Sequence changes in a nanobody against ribosomal protein L7ae

The target is 50S ribosomal protein L7ae from Synergistales: MPLNELASNRRVVGVRQVSRKMRSGQLQKLFLARDAEEERVKELLEEAERQNLELEWCETMEMLGRACAISRKAAAAGLLREKWKNIE

The starting nanobody, numbered sequentially like the target, is: QVQLVESGGGLVQAGGSLRLSCAASGSNIIFFDMGWYRQAPGKQREVVATSGVLGRTKYADSVKGRFTISRDNDKNTVDLQMNNLKPEDTADYYCRAERVLRGSSDYDYWGQGTQVTVSS

In silico complex, binder last:
């Protein structure tokens, strides 16, 4: 099932949170919505390439938000490496 | 407007090697699934190799182990290293860029092609 990894306590949601966790080396996998604007996700893609992160696409921001169990759309989400849970 | 310019084609004997290069302009290829396609006379265009965003690659069975696709997002290029060439590899080779995000009206771009001829 696509996106079922986002049902775990290891998920983060939102471009800013995902960017922060990625830059600190805590992200295992990146999820992006195909209907997000390029400028919102450009830096995420550049950093993910530098780190050789796994990327999974979601067709819409609405679907990605639902996969993360939030009430709004999400342009990006991430899966934290096993030893970093979403504590916040 | 994205433009793709292929180079590196030519005539080579069977068993030889060529390196094709695709230079992109007008946008950053980090936003594109890139690929090399080929079309032999009288045949439909077929996929040879693809390099997805974040470096995921796929190859046609007929070229696995002989061809290597590589992308360089800093130089905005996608190359196809072709080794152990066979006469059946003779074709026009085309670079393709498919936009991965739907925020633009322009999604699919092709180069004009470069000819590869492999003599027996």
């Amino acid at each position: 099932m696509p996106l079922n990894e986002l049902a775990s306590n290891r998920r983060v949601v939102g471009v800013r949170q995902v960017s922060r966790k990625m830059r600190s080396g805590q992200l295992q996998k990146l999820f992006l919505a195909r209907d997000a604007e390029e400028e919102r996700v450009k830096e995420l893609l550049e950093e993910a390439e530098r780190q050789n992160l796994e990327l999974e696409w979601c067709e819409t921001m609405e679907m990605l938000g639902r996969a993360c169990a939030i009430s709004r759309k999400a342009a990006a989400a991430g899966l934290l490496r096993e030893k970093w849970k979403n504590i916040e | 407007q994205v433009q793709l310019v292929e180079s590196g084609g030519g005539l080579v004997q069977a068993g030889g090697s060529l390196r094709l290069s695709c230079a992109a302009s007008g946008s950053n290829i980090i936003f594109f699934d890139m690929g090399w396609y080929r079309q032999a006379p009288g045949k439909q265009r077929e996929v040879v190799a693809t390099s997805g965003v974040l470096g995921r690659t796929k190859y046609a069975d007929s070229v696995k182990g002989r061809f290597t696709i590589s992308r360089d997002n800093d130089k905005n290029t996608v190359d196809l290293q072709m080794n152990n060439l066979k006469p059946e590899d003779t074709a026009d080779y085309y670079c393709r860029a498919e936009r991965v995000l739907r925020g633009s009206s322009d999604y699919d771009y092709w180069g004009q092609g470069t000819q590869v001829t492999v003599s027996s």

All structures and binding effects here are computed estimates that only experiments could confirm.

The binder's R56, in CDR2, makes no steady contact with the target. Which direction does the predicted affinity move with R56L? Downward, and the variant has no reliably modelled binding position. The contacts do not explain the loss, and the starting design remains the parent sequence.

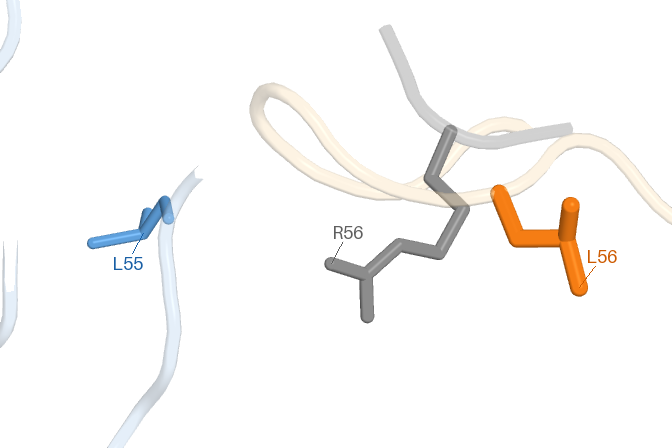
R56L near target L55, with the old side chain in gray, the new one in orange and target residues in blue. Each close-up shows one of several predicted models, with close polar atoms joined by dashes; only those that persist from model to model count as bonds in the text.

In CDR1, the binder's F31 rests against target E38, K42 and L45, all helical residues. Would F31Y likely compromise the binder's hold? Yes, the predicted hold is far weaker, and no dependable pose emerges. Tyrosine adds only a hydroxyl, which suggests that this site has little room for it or cannot repay the cost of burying a polar group. F31 stays.

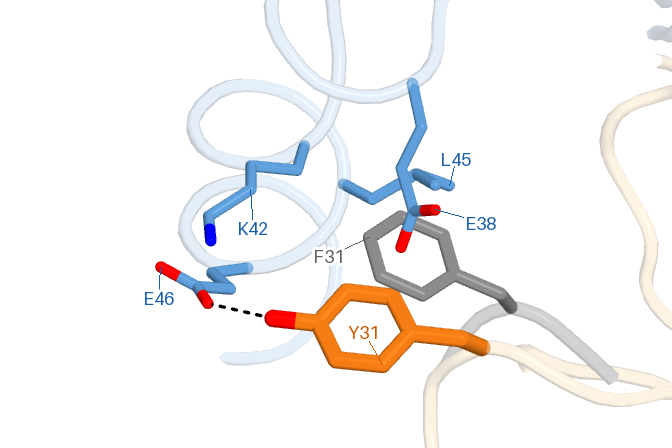
F31Y with target E38, K42, L45 and E46.

The binder's L101, in CDR3, lies against target R34, E38 and W57. Is the L101Q variant predicted to improve on the parent sequence? No, it is a large step backward, with the binder's placement left uncertain. Leucine probably suits the tryptophan ring and the carbon stems of the two charged residues better than a polar amide does, so L101 is kept.

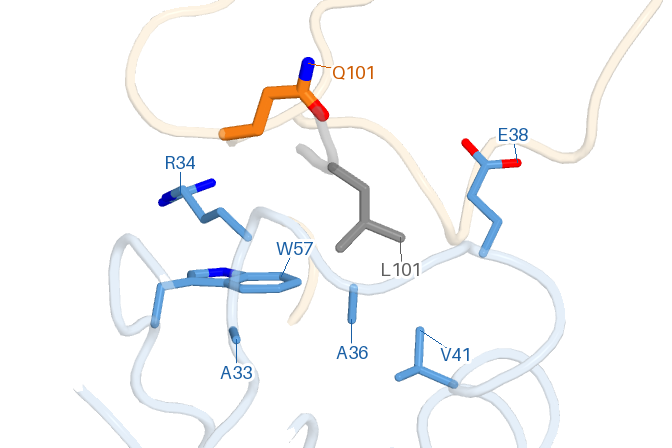
L101Q overlaid on the parent's pose, with target residues including R34, E38 and W57.

Next door, the binder's V100 touches target W57 and makes a backbone hydrogen bond to target R34. Does V100D weaken or strengthen the modelled association? It weakens it greatly, and no convincing complex forms. Although aspartate might seem a good partner for arginine, the existing bond uses the backbone. The side chain meets an aromatic ring, where a charge is probably costly to strip of water. V100 stays.

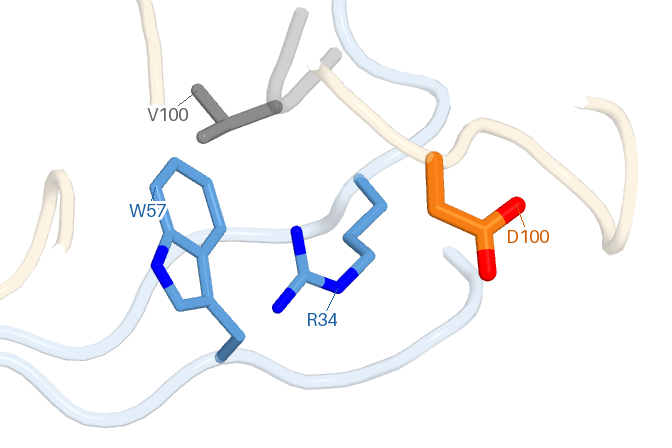
V100D overlaid on the parent's pose, with target R34 and W57.

The binder's L54, in CDR2, nestles against target A48, E49 and L55, where a helix lies beside a strand. If L54F were made, would you expect a stronger or weaker binder? Weaker, by the prediction, and without a well-defined pose. Phenylalanine is still hydrophobic, so the likely trouble is fitting a larger, rigid ring into this space. The change is dropped.

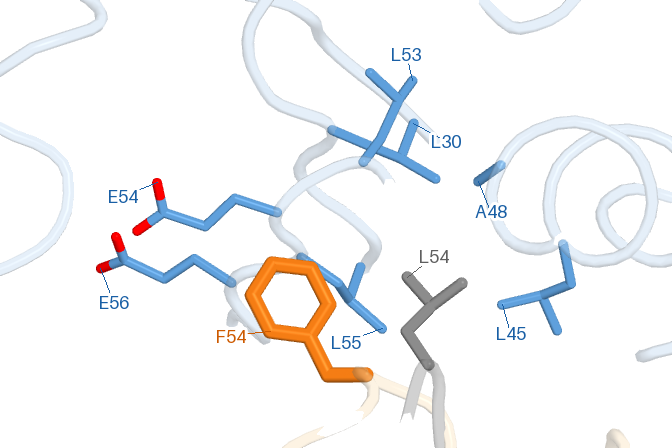
L54F overlaid on the parent's pose, with target residues including L45, A48, L53 and L55.

Also in CDR2, the binder's V53 only grazes target L45 and L55. How would V53E change the binder's predicted engagement? It strengthens it. The glutamate brushes target L55 and W57, contacts too light to explain the gain by themselves. One possibility is that the longer side chain reaches along the target's strand while keeping its charged tip near water. V53E becomes part of the parent sequence.

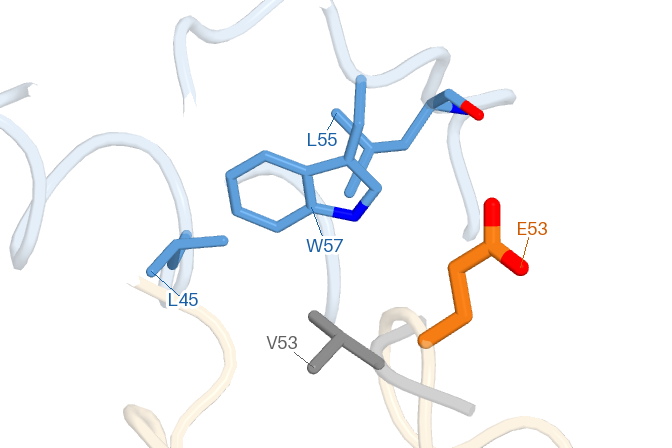
V53E with target L45, L55 and W57.

In this parent sequence, the binder's L54 still sits against target A48, E49 and L55. Which way does the computed affinity move with L54N? Sharply downward, with no trustworthy placement on the target. Asparagine branches much as leucine does but is smaller and polar. Taken with L54F, this suggests that the site needs both hydrophobic character and a shape close to leucine's. L54 is retained.

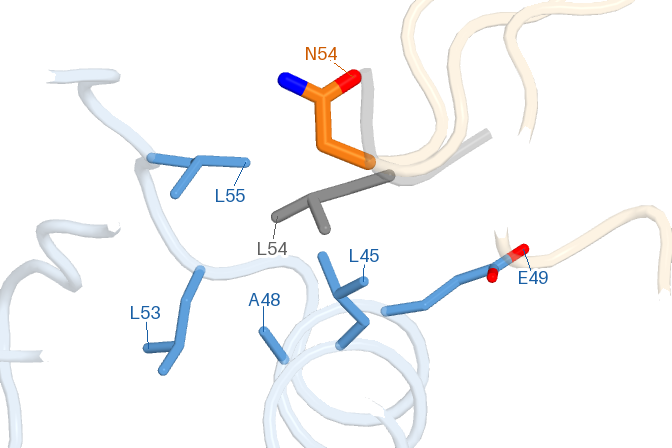
L54N overlaid on the parent's pose, with target L45, A48, E49, L53 and L55.

Would F31I, which replaces the binder's ring lying on target E38, K42 and L45, likely loosen the hold? Yes, the predicted loss is large, and the variant finds no settled pose. Isoleucine is nonpolar, but it is shorter and branches next to the backbone, so it probably cannot cover the same stretch of helix. The parent sequence keeps F31.

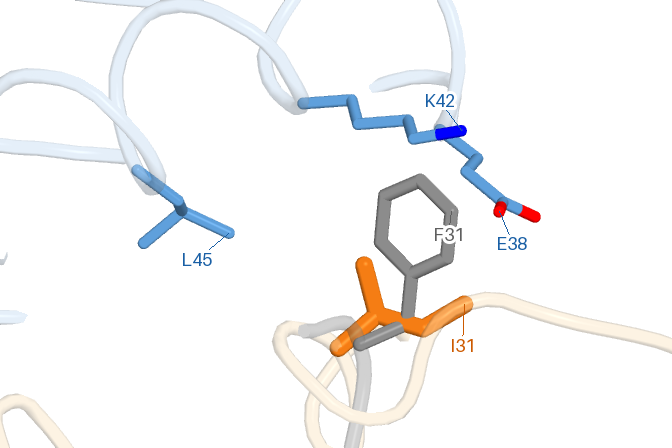
F31I with target E38, K42 and L45.

The binder's R56 now makes glancing contact with target E54. Is the R56G variant predicted to be an improvement on the parent sequence? No, it falls far behind, and its position on the target is unresolved. So faint a contact does not account for this. Since leucine also fares poorly here, arginine may help to shape CDR2 or supply a useful charge near the acidic target. R56 stays.

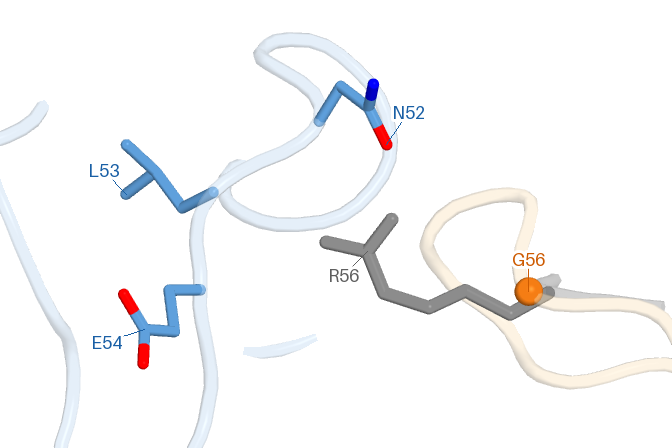
R56G overlaid on the parent's pose, with target N52, L53 and E54.

Does F31L, again at the binder position that meets target E38, K42 and L45, weaken or strengthen the predicted association? It weakens it, though less severely than F31Y or F31I. Leucine keeps the contacts with E38 and K42 but loses L45. Together, the three variants suggest that this site wants a flat, wholly nonpolar ring broad enough to span all three residues. F31 remains.

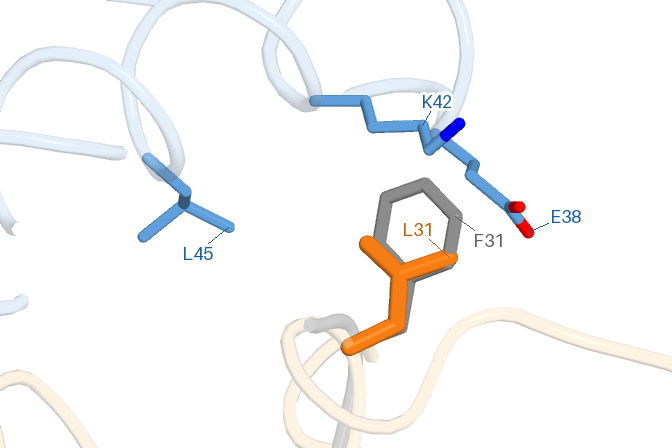
F31L with target E38, K42 and L45.

The binder's N28, in CDR1, just skims target K42. With N28Y, would you call the modelled binder stronger or weaker? Stronger. The tyrosine settles against K42, turning a marginal touch into real packing. Lysine has a long carbon stem beneath its charge, and a larger side chain probably covers it better than asparagine can. N28Y joins V53E in the parent sequence.

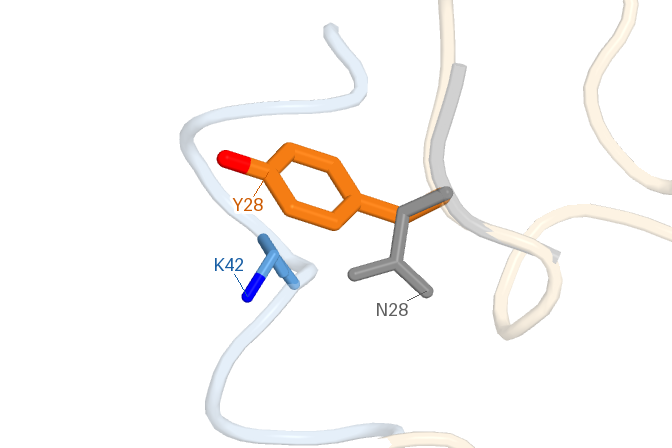
N28Y with target K42.

In CDR3, the binder's S105 has no lasting contact with the target. How would S105P affect the computed engagement? It leaves it about the same. Proline makes no lasting contact either, and the loop apparently tolerates its restricted backbone without benefiting from it. The parent sequence keeps serine.

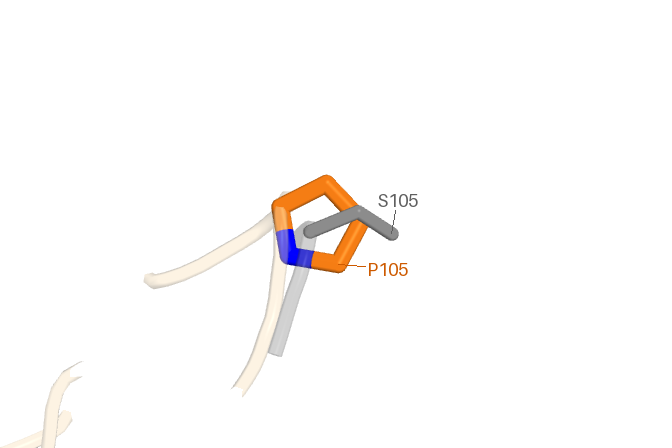
S105P, with no target residue close enough to be drawn.

The binder's R102, also in CDR3, forms a backbone-to-backbone hydrogen bond with target R34 and lies against that residue, bringing two positive charges close. It also makes a salt bridge with target E59. Where does the predicted affinity go with R102D? Steeply downward, and no reliable pose remains. Aspartate would remove the repulsion from R34, but it gives up the long packing surface and puts a negative charge near E59 and D35 of the target. Those costs probably dominate, and R102 stays.

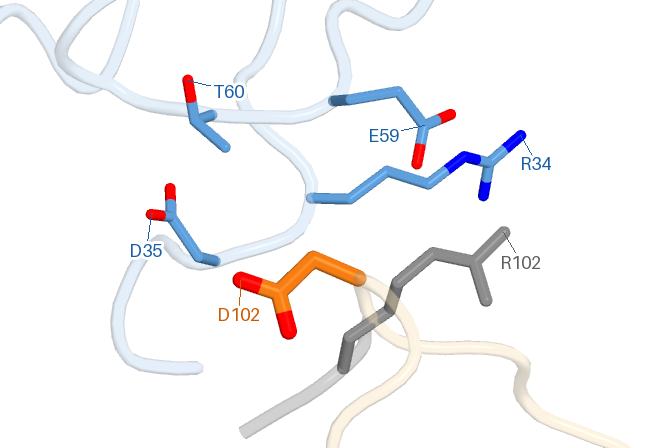
R102D overlaid on the parent's pose, with target R34, D35, E59 and T60.

The binder's I30, in CDR1, presses on target L45 and E46. Is I30H likely to compromise the hold on the target? Yes, severely in the prediction, which no longer places the binder with confidence. A flat, polar imidazole is probably a poor substitute for a branched hydrocarbon against L45, even with a glutamate nearby as a possible partner. The change is not kept.

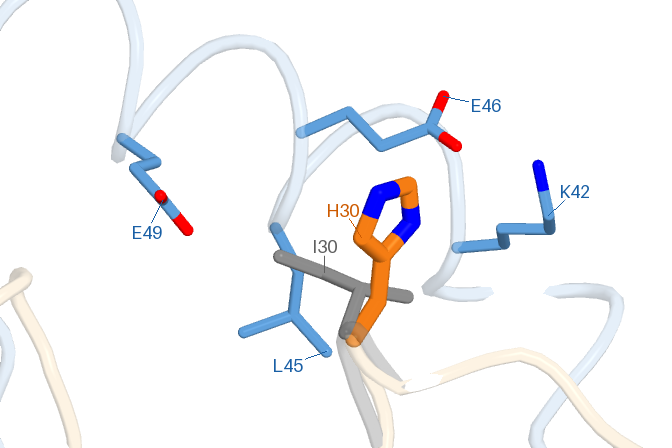
I30H overlaid on the parent's pose, with target K42, L45, E46 and E49.

The binder's V100 still contacts target W57 and bonds through its backbone to target R34. Is the V100L variant expected to improve on the parent sequence? Yes, it is a predicted improvement. Leucine preserves both interactions, and the neighboring binder residue L101 gains a contact with target A36. The extra nonpolar reach may seat the loop more snugly, a reading that fits the loss seen with aspartate here. V100L is carried forward.

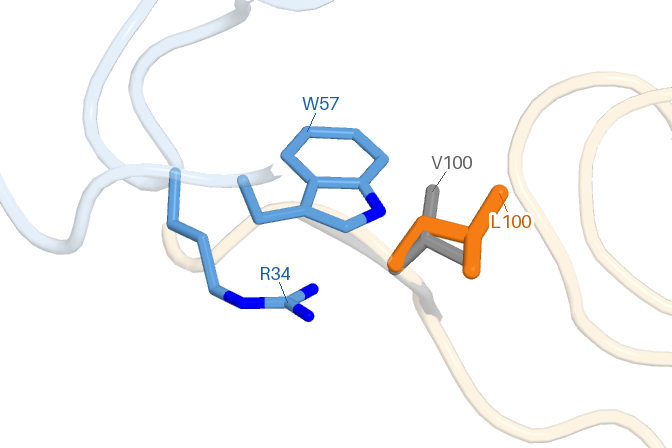
V100L with target R34 and W57.

The binder's Y28 lies along target K42. Does Y28M weaken or strengthen the modelled association? It does neither to any clear degree. Methionine also rests on K42, while elsewhere the positive charges of binder R102 and target R34 come close again. With both tyrosine and methionine serving, length and nonpolar surface seem to matter more here than an aromatic ring. The parent sequence keeps Y28.

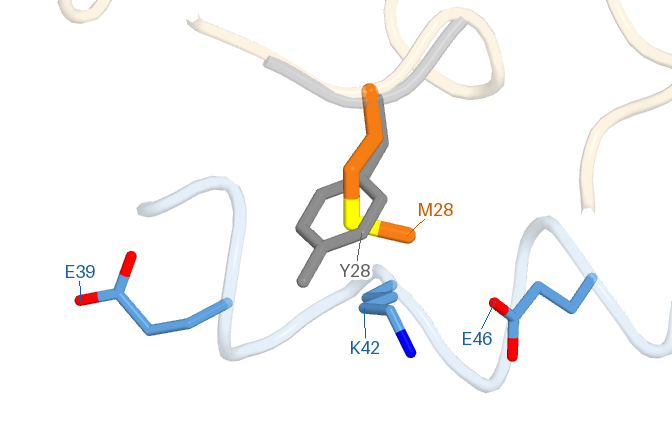
Y28M with target E39, K42 and E46.

If I30S replaced the binder's isoleucine against target L45 and E46, would you expect a stronger or weaker binder? Much weaker, as computed, with no clear binding arrangement. Serine is small and polar and would probably leave L45 uncovered. Since the larger histidine also does badly, the position appears to need hydrophobic bulk. I30 stays.

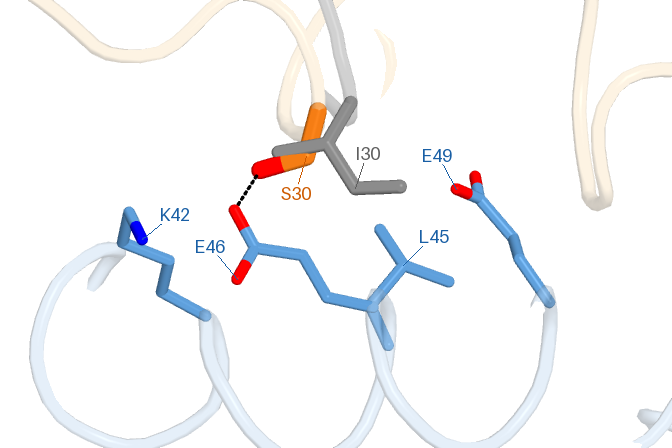
I30S with target K42, L45, E46 and E49.

The best design overall carries N28Y, V53E and V100L, and is predicted to bind far better than the starting nanobody, with a confidently modelled interface: QVQLVESGGGLVQAGGSLRLSCAASGSYIIFFDMGWYRQAPGKQREVVATSGELGRTKYADSVKGRFTISRDNDKNTVDLQMNNLKPEDTADYYCRAERLLRGSSDYDYWGQGTQVTVSS

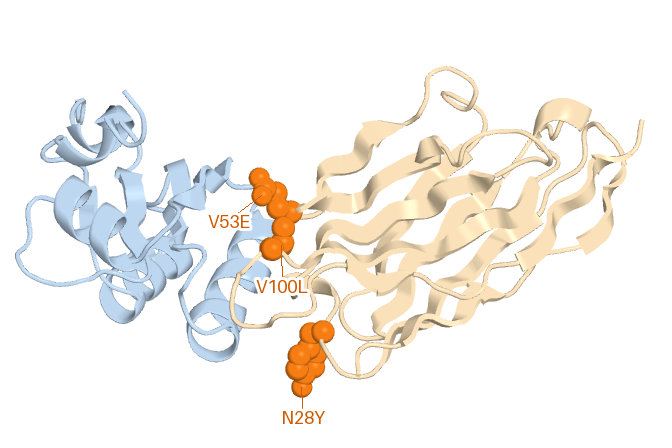
The whole final complex, with the target in pale blue, the binder in pale orange and the side chains that differ from the start as orange spheres.

The predictions favor well-fitted nonpolar side chains on this target, even where its surface is charged. Along the helix bearing target E38, K42, L45 and E46, they favor the binder's phenylalanine at 31, isoleucine at 30 and a long side chain such as tyrosine or methionine at 28. Binder L54 fits against target A48, E49 and L55. Around target R34 and W57, leucines are favored at binder positions 100 and 101.

Polar contacts complete the modelled interface. In the final design, binder E53 rests on target L55 and hydrogen bonds to W57, while the backbones of binder L100 and R102 bond to target R34. Binder R99 forms a salt bridge with target E38, and framework residue N73 hydrogen bonds to target E49, though neither binder position is tested by a variant.

The predictions argue against polar replacements at binder positions 30, 31, 54, 100 and 101, an aliphatic side chain at 31, a bulky ring at 54 and a charge reversal at 102. They also favor keeping R56, a reminder that a residue with little direct contact is not necessarily free to change.